Interviewer: The target is a ubiquitin-like protease family profile domain-containing protein from Eurotiomycetidae: MGPMIYLAIFSNGPRSAHWAIFVPEAGNPQNPQKGKLIHVTGNPVTGFFLQFKRNYDFTQTRTAHEIIPLTEIDERLVSNPQSTNAPPTNDTTARDQLESVATVVNPPGRSPNPFDTAAPNCQTWIRWYVGELVRRDLVLEAANEVLDNARQNFA

The starting nanobody, numbered sequentially, is: EVQLVESGGGLVQPGGSLRLSCAASGVTSSISVMGWFRQAPGKGREFVATHYSSSSSSRTNYADSVKGRFTISRDNAGNSVYLQMNSLRAEDTAVYYCLFHDLGGTEVVDDYEYWGQGTQVTVSS

Modelled complex:
């Protein structure tokens, strides 16, 4: 029985909701509120860029959000020690196997037509990332079903 | 909070060169995109070049119409961006706008795009 990782879904104004993978701190309580996020940032005008958010705390955000279970993973794939009083930070350097897979899944580039509603976005990358995890047998295929049923708009 | 100050536009003959500068103040993030878009009379704003910077990497991107003629660069702190424009042509005539897009904020979903007021580039014989 390995730790649960989550899909975090954030309100994004009039645009499609923003998706991120949430990995709670080790020693996780039943309602996890702090940990790391794995996602891409940016937009179709500039392109997207891999980002790891460290020491992220859902109790400190004013952005409306929903956190849903995605899948259990082998505890050996994650390294997410609890950080006391450390401020949130951002980086792009992988610290465990889960994050290492993220570094080889290319984010969407700048879109030639960034106003096309079908332009690749952060949800697109999350599907690519989870798909790669499934392909490597690191998570179960059921994770794709969670993404297929997850809300794409937050209104 | 972020403010952009553009400079370096002007009138130049075909084949000439100009260097645009954009200084950003109020920047608190080490992860951002800076760049240039341009708008010719009667046309929409079009992509010219961008420079993505993080603490560990950078990446540039250019419109096909300017590749080989324009070079984007950025200072080490990432507070200023430059566009070296060589071999200028009449079709490069436009107002050039500086872009700053903060990607390193503490909120997950922040679309902090900042635009300068623009600087005019005129290529005329």

All structures and binding effects here are computed estimates, untested by experiment.

Is Y52→F, in CDR2, an improvement or a regression?

Designer: A large predicted regression. The tyrosine rests against target F49, and without its hydroxyl the model finds no reliable binding arrangement. That contact doesn't explain the loss.

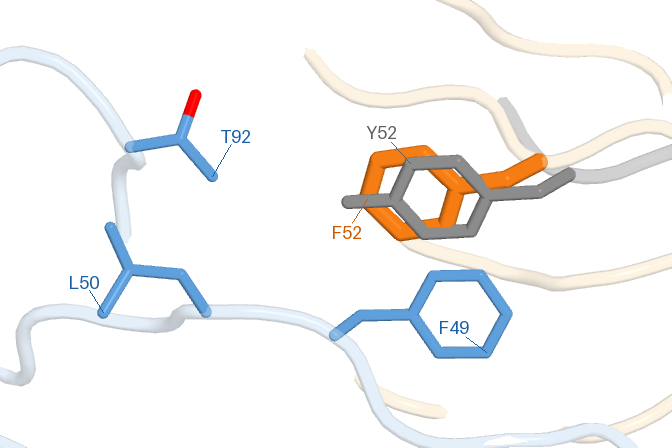
Y52→F near target F49, L50 and T92, with the old side chain gray, the new orange and target residues blue. Each close-up shows one of several predicted models, with close polar atoms joined by dashes; the text goes by what most predictions agree on, which may be fewer bonds.

Interviewer: How does S56→K/G104→S/E107→K affect the bound state?

Designer: The modelled complex is greatly destabilised, with no dependable pose. In the reference, our best design so far, S56 hydrogen-bonds to target T92, G104's backbone to N90, and E107 to T61 and T63. Any of the three mutations could be responsible.

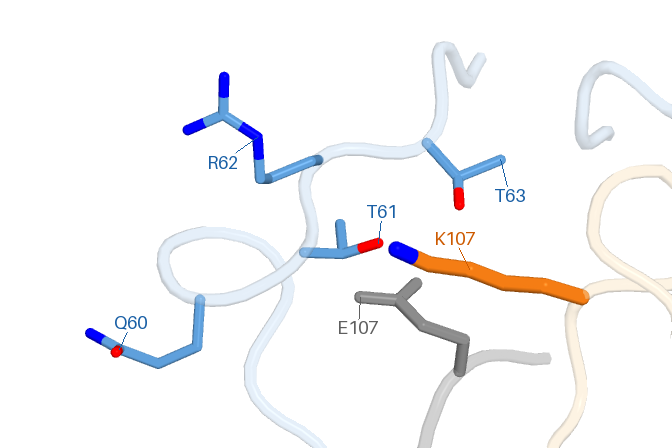
E107→K laid onto the reference pose, beside target T61 and T63.

Interviewer: Tell me whether I31→F, in CDR1, affects binding.

Designer: It seems to: predicted binding improves. Isoleucine touches only target N90, whereas phenylalanine also reaches D91 and T92, its broad ring probably covering more surface. This becomes the reference.

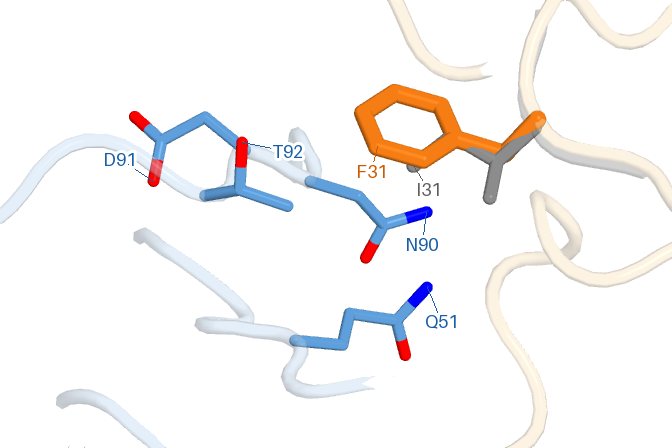
I31→F beside target N90, D91 and T92.

Interviewer: Characterise the effect of V33→R/L103→H.

Designer: Very unfavourable in the prediction, which yields no convincing complex. V33 in CDR1 lies against target T46 and F49, and L103 in CDR3 against T41 and F49. Polar replacements may suit that aromatic patch poorly.

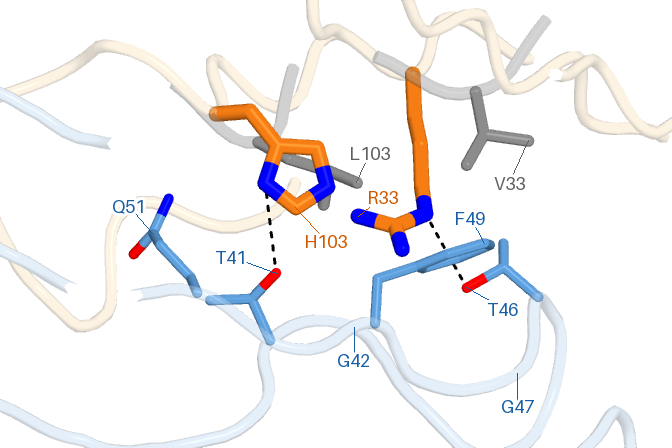
V33→R and L103→H around target T41, T46 and F49.

Interviewer: Is S56→D/L103→I/G105→D better or worse than the reference?

Designer: Far worse, by prediction. D56 hydrogen-bonds to target T93 as well as T92, but I103 loses target F49, and D105 bonds to N90 without glycine's backbone link to K53. Contacts gained elsewhere apparently don't compensate.

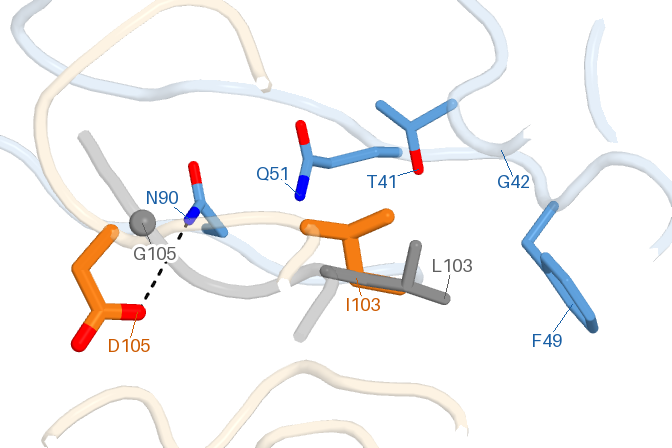
L103→I and G105→D near target T41, F49 and N90.

Interviewer: What does E107→D, in CDR3, do to the complex?

Designer: Its predicted stability is about the same. The shorter acid keeps a hydrogen bond to target T61 and trades those to T63 and R62's backbone for bonds to Y56 and K53. The exchange seems even, and E107 stays.

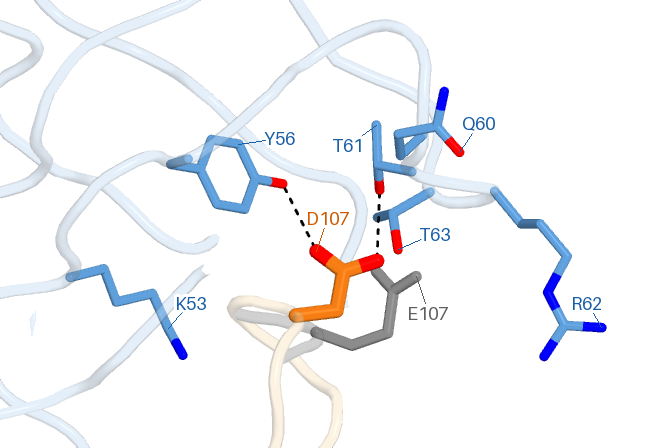
E107→D among target K53, Y56, T61, R62 and T63.

Interviewer: Does V33→L/R59→Y/E113→T change binding?

Designer: It appears to: modelled binding weakens. L33 still meets target T46 and F49, position 59 still grazes F49, and T113 keeps the bond to N43. However, binder L103 loses F49, which may outweigh binder L99's new contact with T46.

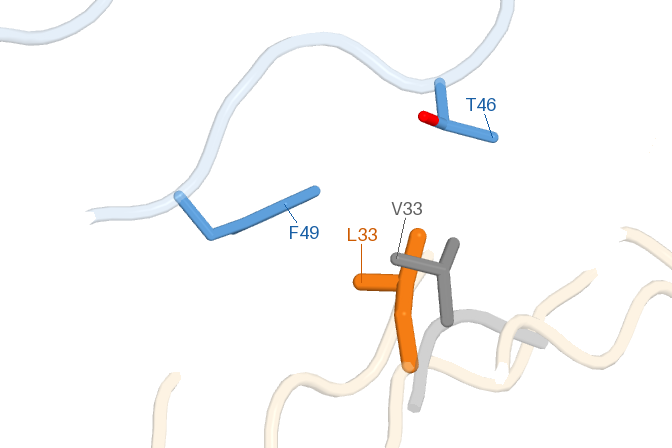
V33→L beside target T46 and F49.

Interviewer: Describe the effect of F31→T.

Designer: Strongly unfavourable: predicted binding suffers badly. Threonine makes no lasting target contact where the ring covers N90, D91 and T92. Both smaller residues seen here fare worse than phenylalanine, suggesting that reach matters.

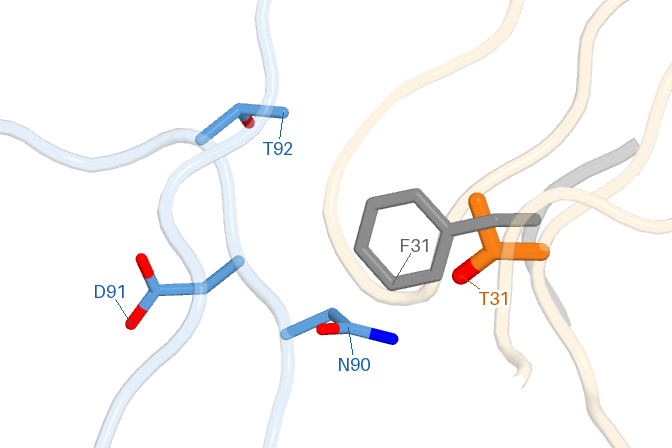
F31→T near target N90, D91 and T92.

Interviewer: Is G105→S, in CDR3, a step forward or back?

Designer: A predicted step back. The backbone bonds to target K53 and N90 both survive, so contacts don't explain it. Perhaps the loop needs a backbone shape that glycine adopts most easily.

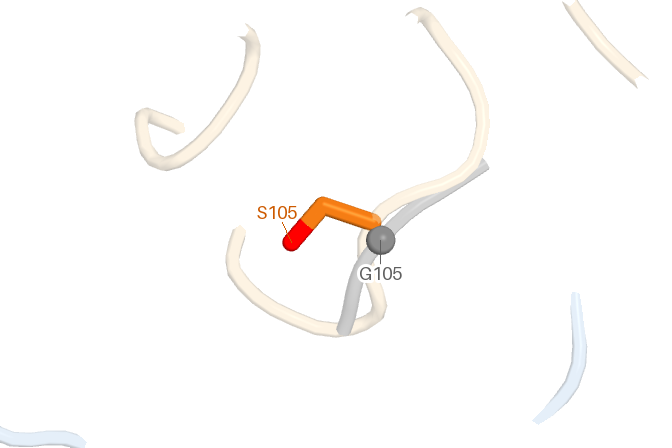
G105→S, with no target residue close enough to draw.

Interviewer: How does the bound state respond to E107→T?

Designer: It is destabilised in the model. Threonine only brushes target T61 and T63, losing glutamate's hydrogen bonds. Since aspartate is tolerated, a carboxylate able to accept several bonds probably matters more than exact length.

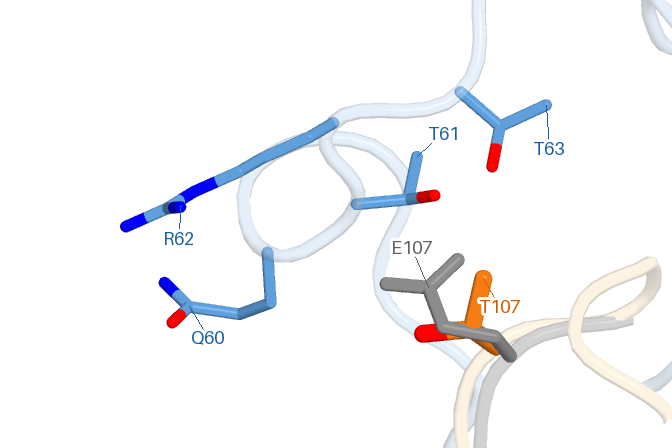
E107→T beside target T61, R62 and T63.

Interviewer: Tell me whether G105→N makes a difference.

Designer: It seems to: computed binding weakens. The backbone keeps its bond to target K53 but loses N90. Like serine, asparagine may restrict a loop that prefers glycine.

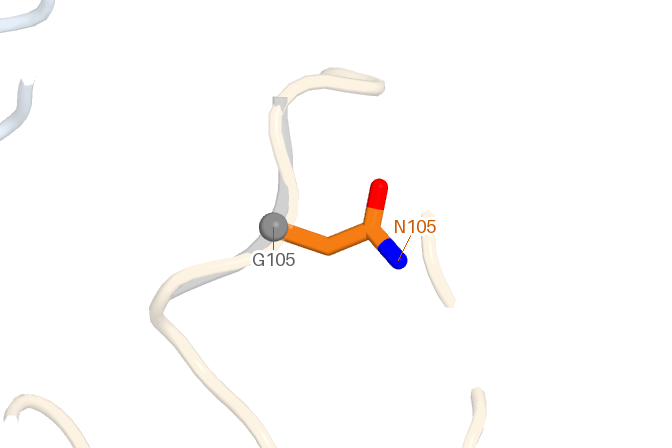
G105→N, with no target residue near enough to show.

Interviewer: Characterise R59→Q/L103→T.

Designer: Unfavourable for predicted binding. Q59 in CDR2 sits more firmly against target F49, but the shorter T103 loses that ring while keeping T41 and its backbone bond to Q51. Binder H101 also leaves target G42. Leucine's reach may be missed, though neither mutation is isolated.

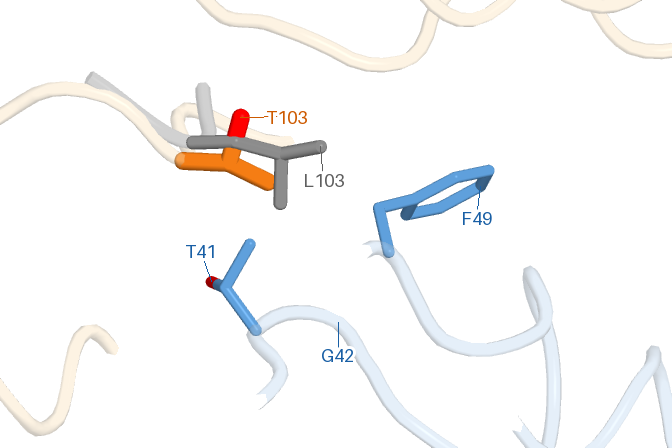
L103→T near target T41, G42 and F49.

Interviewer: Is Y52→K/L103→S/V108→R a gain or a loss?

Designer: A large predicted loss, with no trustworthy pose. Binder Y52 and L103 both contact target F49, while V108 nestles among F10, H18, K53 and Y56. Lysine and serine plausibly give up nonpolar contact, and arginine may crowd the site and repel K53.

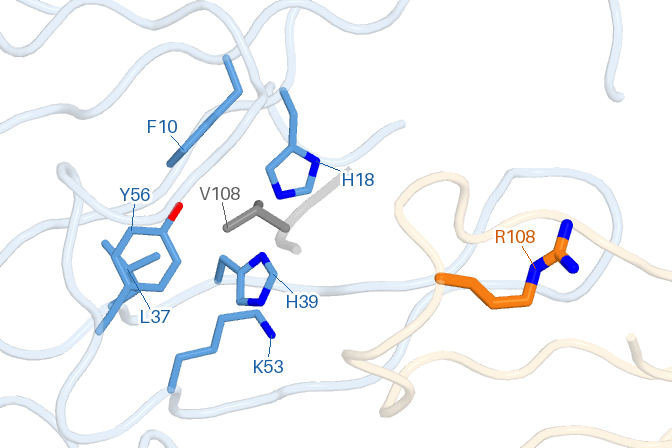
V108→R laid onto the reference pose, among target F10, H18, K53 and Y56.

Interviewer: What is the impact of S54→G/L99→A on the bound state?

Designer: It is severely destabilised in the model, which settles on no clear arrangement. Binder S54 only skims target T92, and L99 only skims T46, so contacts explain little. These residues might instead support CDR2 and CDR3.

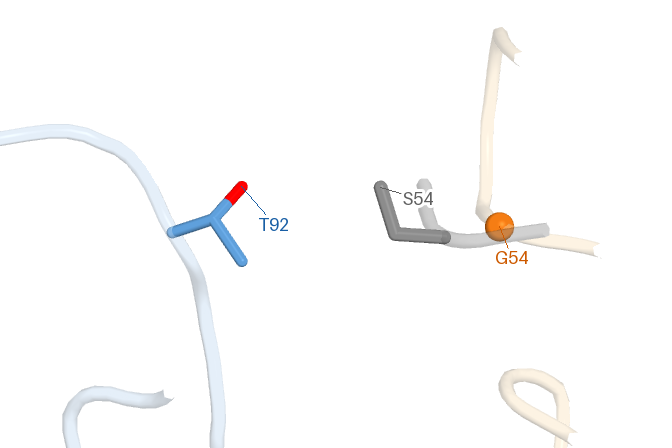
S54→G beside target T92.

Interviewer: Does H101→L/V108→P, both in CDR3, affect binding?

Designer: It appears to: predicted binding improves, making this the reference. L101 trades histidine's contact with target G42 and hydrogen bond to N43 for contact with T46. P108 keeps target F10, K53 and Y56 but leaves H18. Binder T106 gains a backbone bond to K53, and E107 a bond to Y56. Proline may stiffen the loop helpfully, but either mutation could deserve the credit.

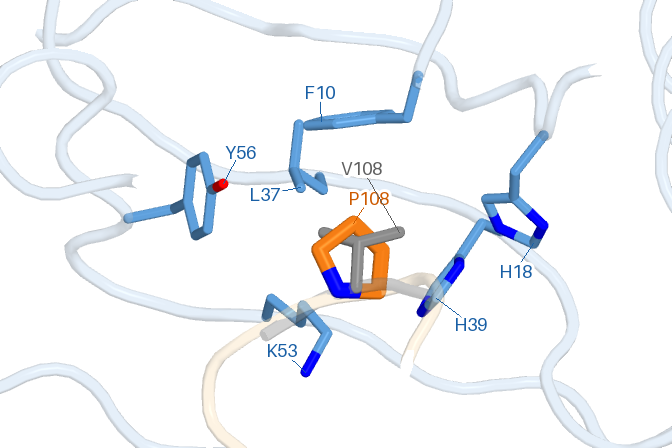
V108→P among target F10, H18, K53 and Y56.

Interviewer: Describe the effect of Y52→F/V109→T/D111→I.

Designer: Favourable: modelled binding improves, and all three are kept. F52 still rests on target F49. In CDR3, T109 retains target N12 and H18 but drops F10 and T63, while I111 exchanges a salt bridge with R15 for contact with G42. Binder S57 gains a hydrogen bond to T92. Y52→F alone fares very badly in the starting design, so its effect seems to depend on context, and it may not be what helps here.

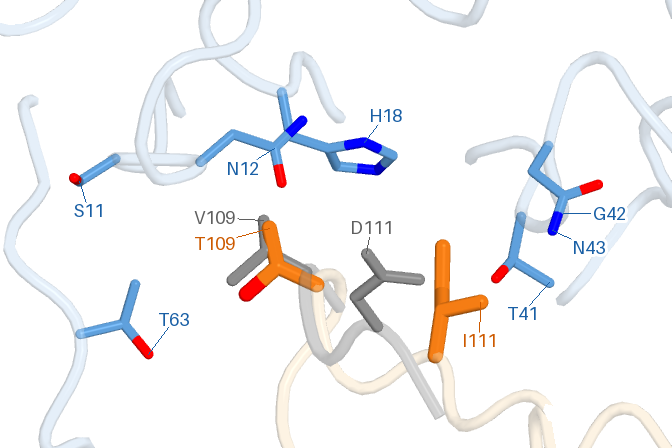
V109→T and D111→I near target N12, H18, G42 and T63.

Interviewer: Which design is best overall?

Designer: That one, predicted to bind far better than the start, with a confidently modelled interface. It carries I31→F/Y52→F/H101→L/V108→P/V109→T/D111→I: EVQLVESGGGLVQPGGSLRLSCAASGVTSSFSVMGWFRQAPGKGREFVATHFSSSSSSRTNYADSVKGRFTISRDNAGNSVYLQMNSLRAEDTAVYYCLFLDLGGTEPTDIYEYWGQGTQVTVSS

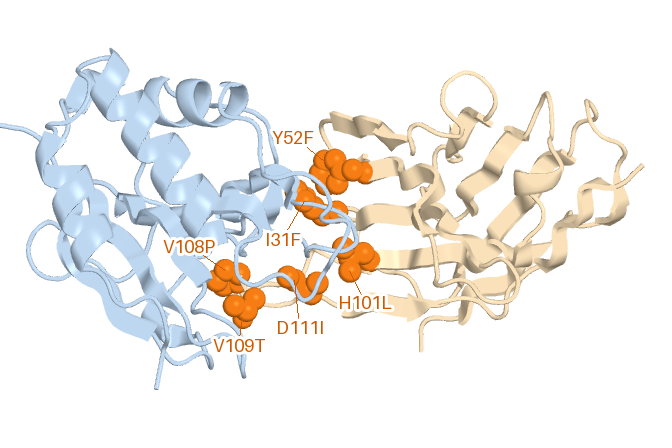
The final complex, target pale blue and binder pale orange, with side chains that differ from the start as orange spheres.

Interviewer: What does this target want from a binder?

Designer: The predictions favour a large aromatic at binder position 31, covering target N90 to T92, the only gain traced to a single mutation. Nearby, CDR2 serines hydrogen-bond to target T92 and T93. Around target F49, they favour nonpolar contact from V33, an aromatic at 52 and L103, with L101 on neighbouring T46. Every mutant replacing L103 fares worse, though each carries other changes.

In CDR3, they favour glycines at 104 and 105, whose backbones bond to target N90 and, for 105, K53. They also favour an acid at 107 near target T61 and Y56, and a compact nonpolar residue at 108 against F10, K53 and Y56. The salt bridge to target R15 appears dispensable.

They argue against a small residue at 31, a side chain at 105 and threonine at 107. Less certainly, because the evidence comes from combined mutations, they discourage positive charge at 33, 52, 107 or 108, and trimming S54 and L99 together.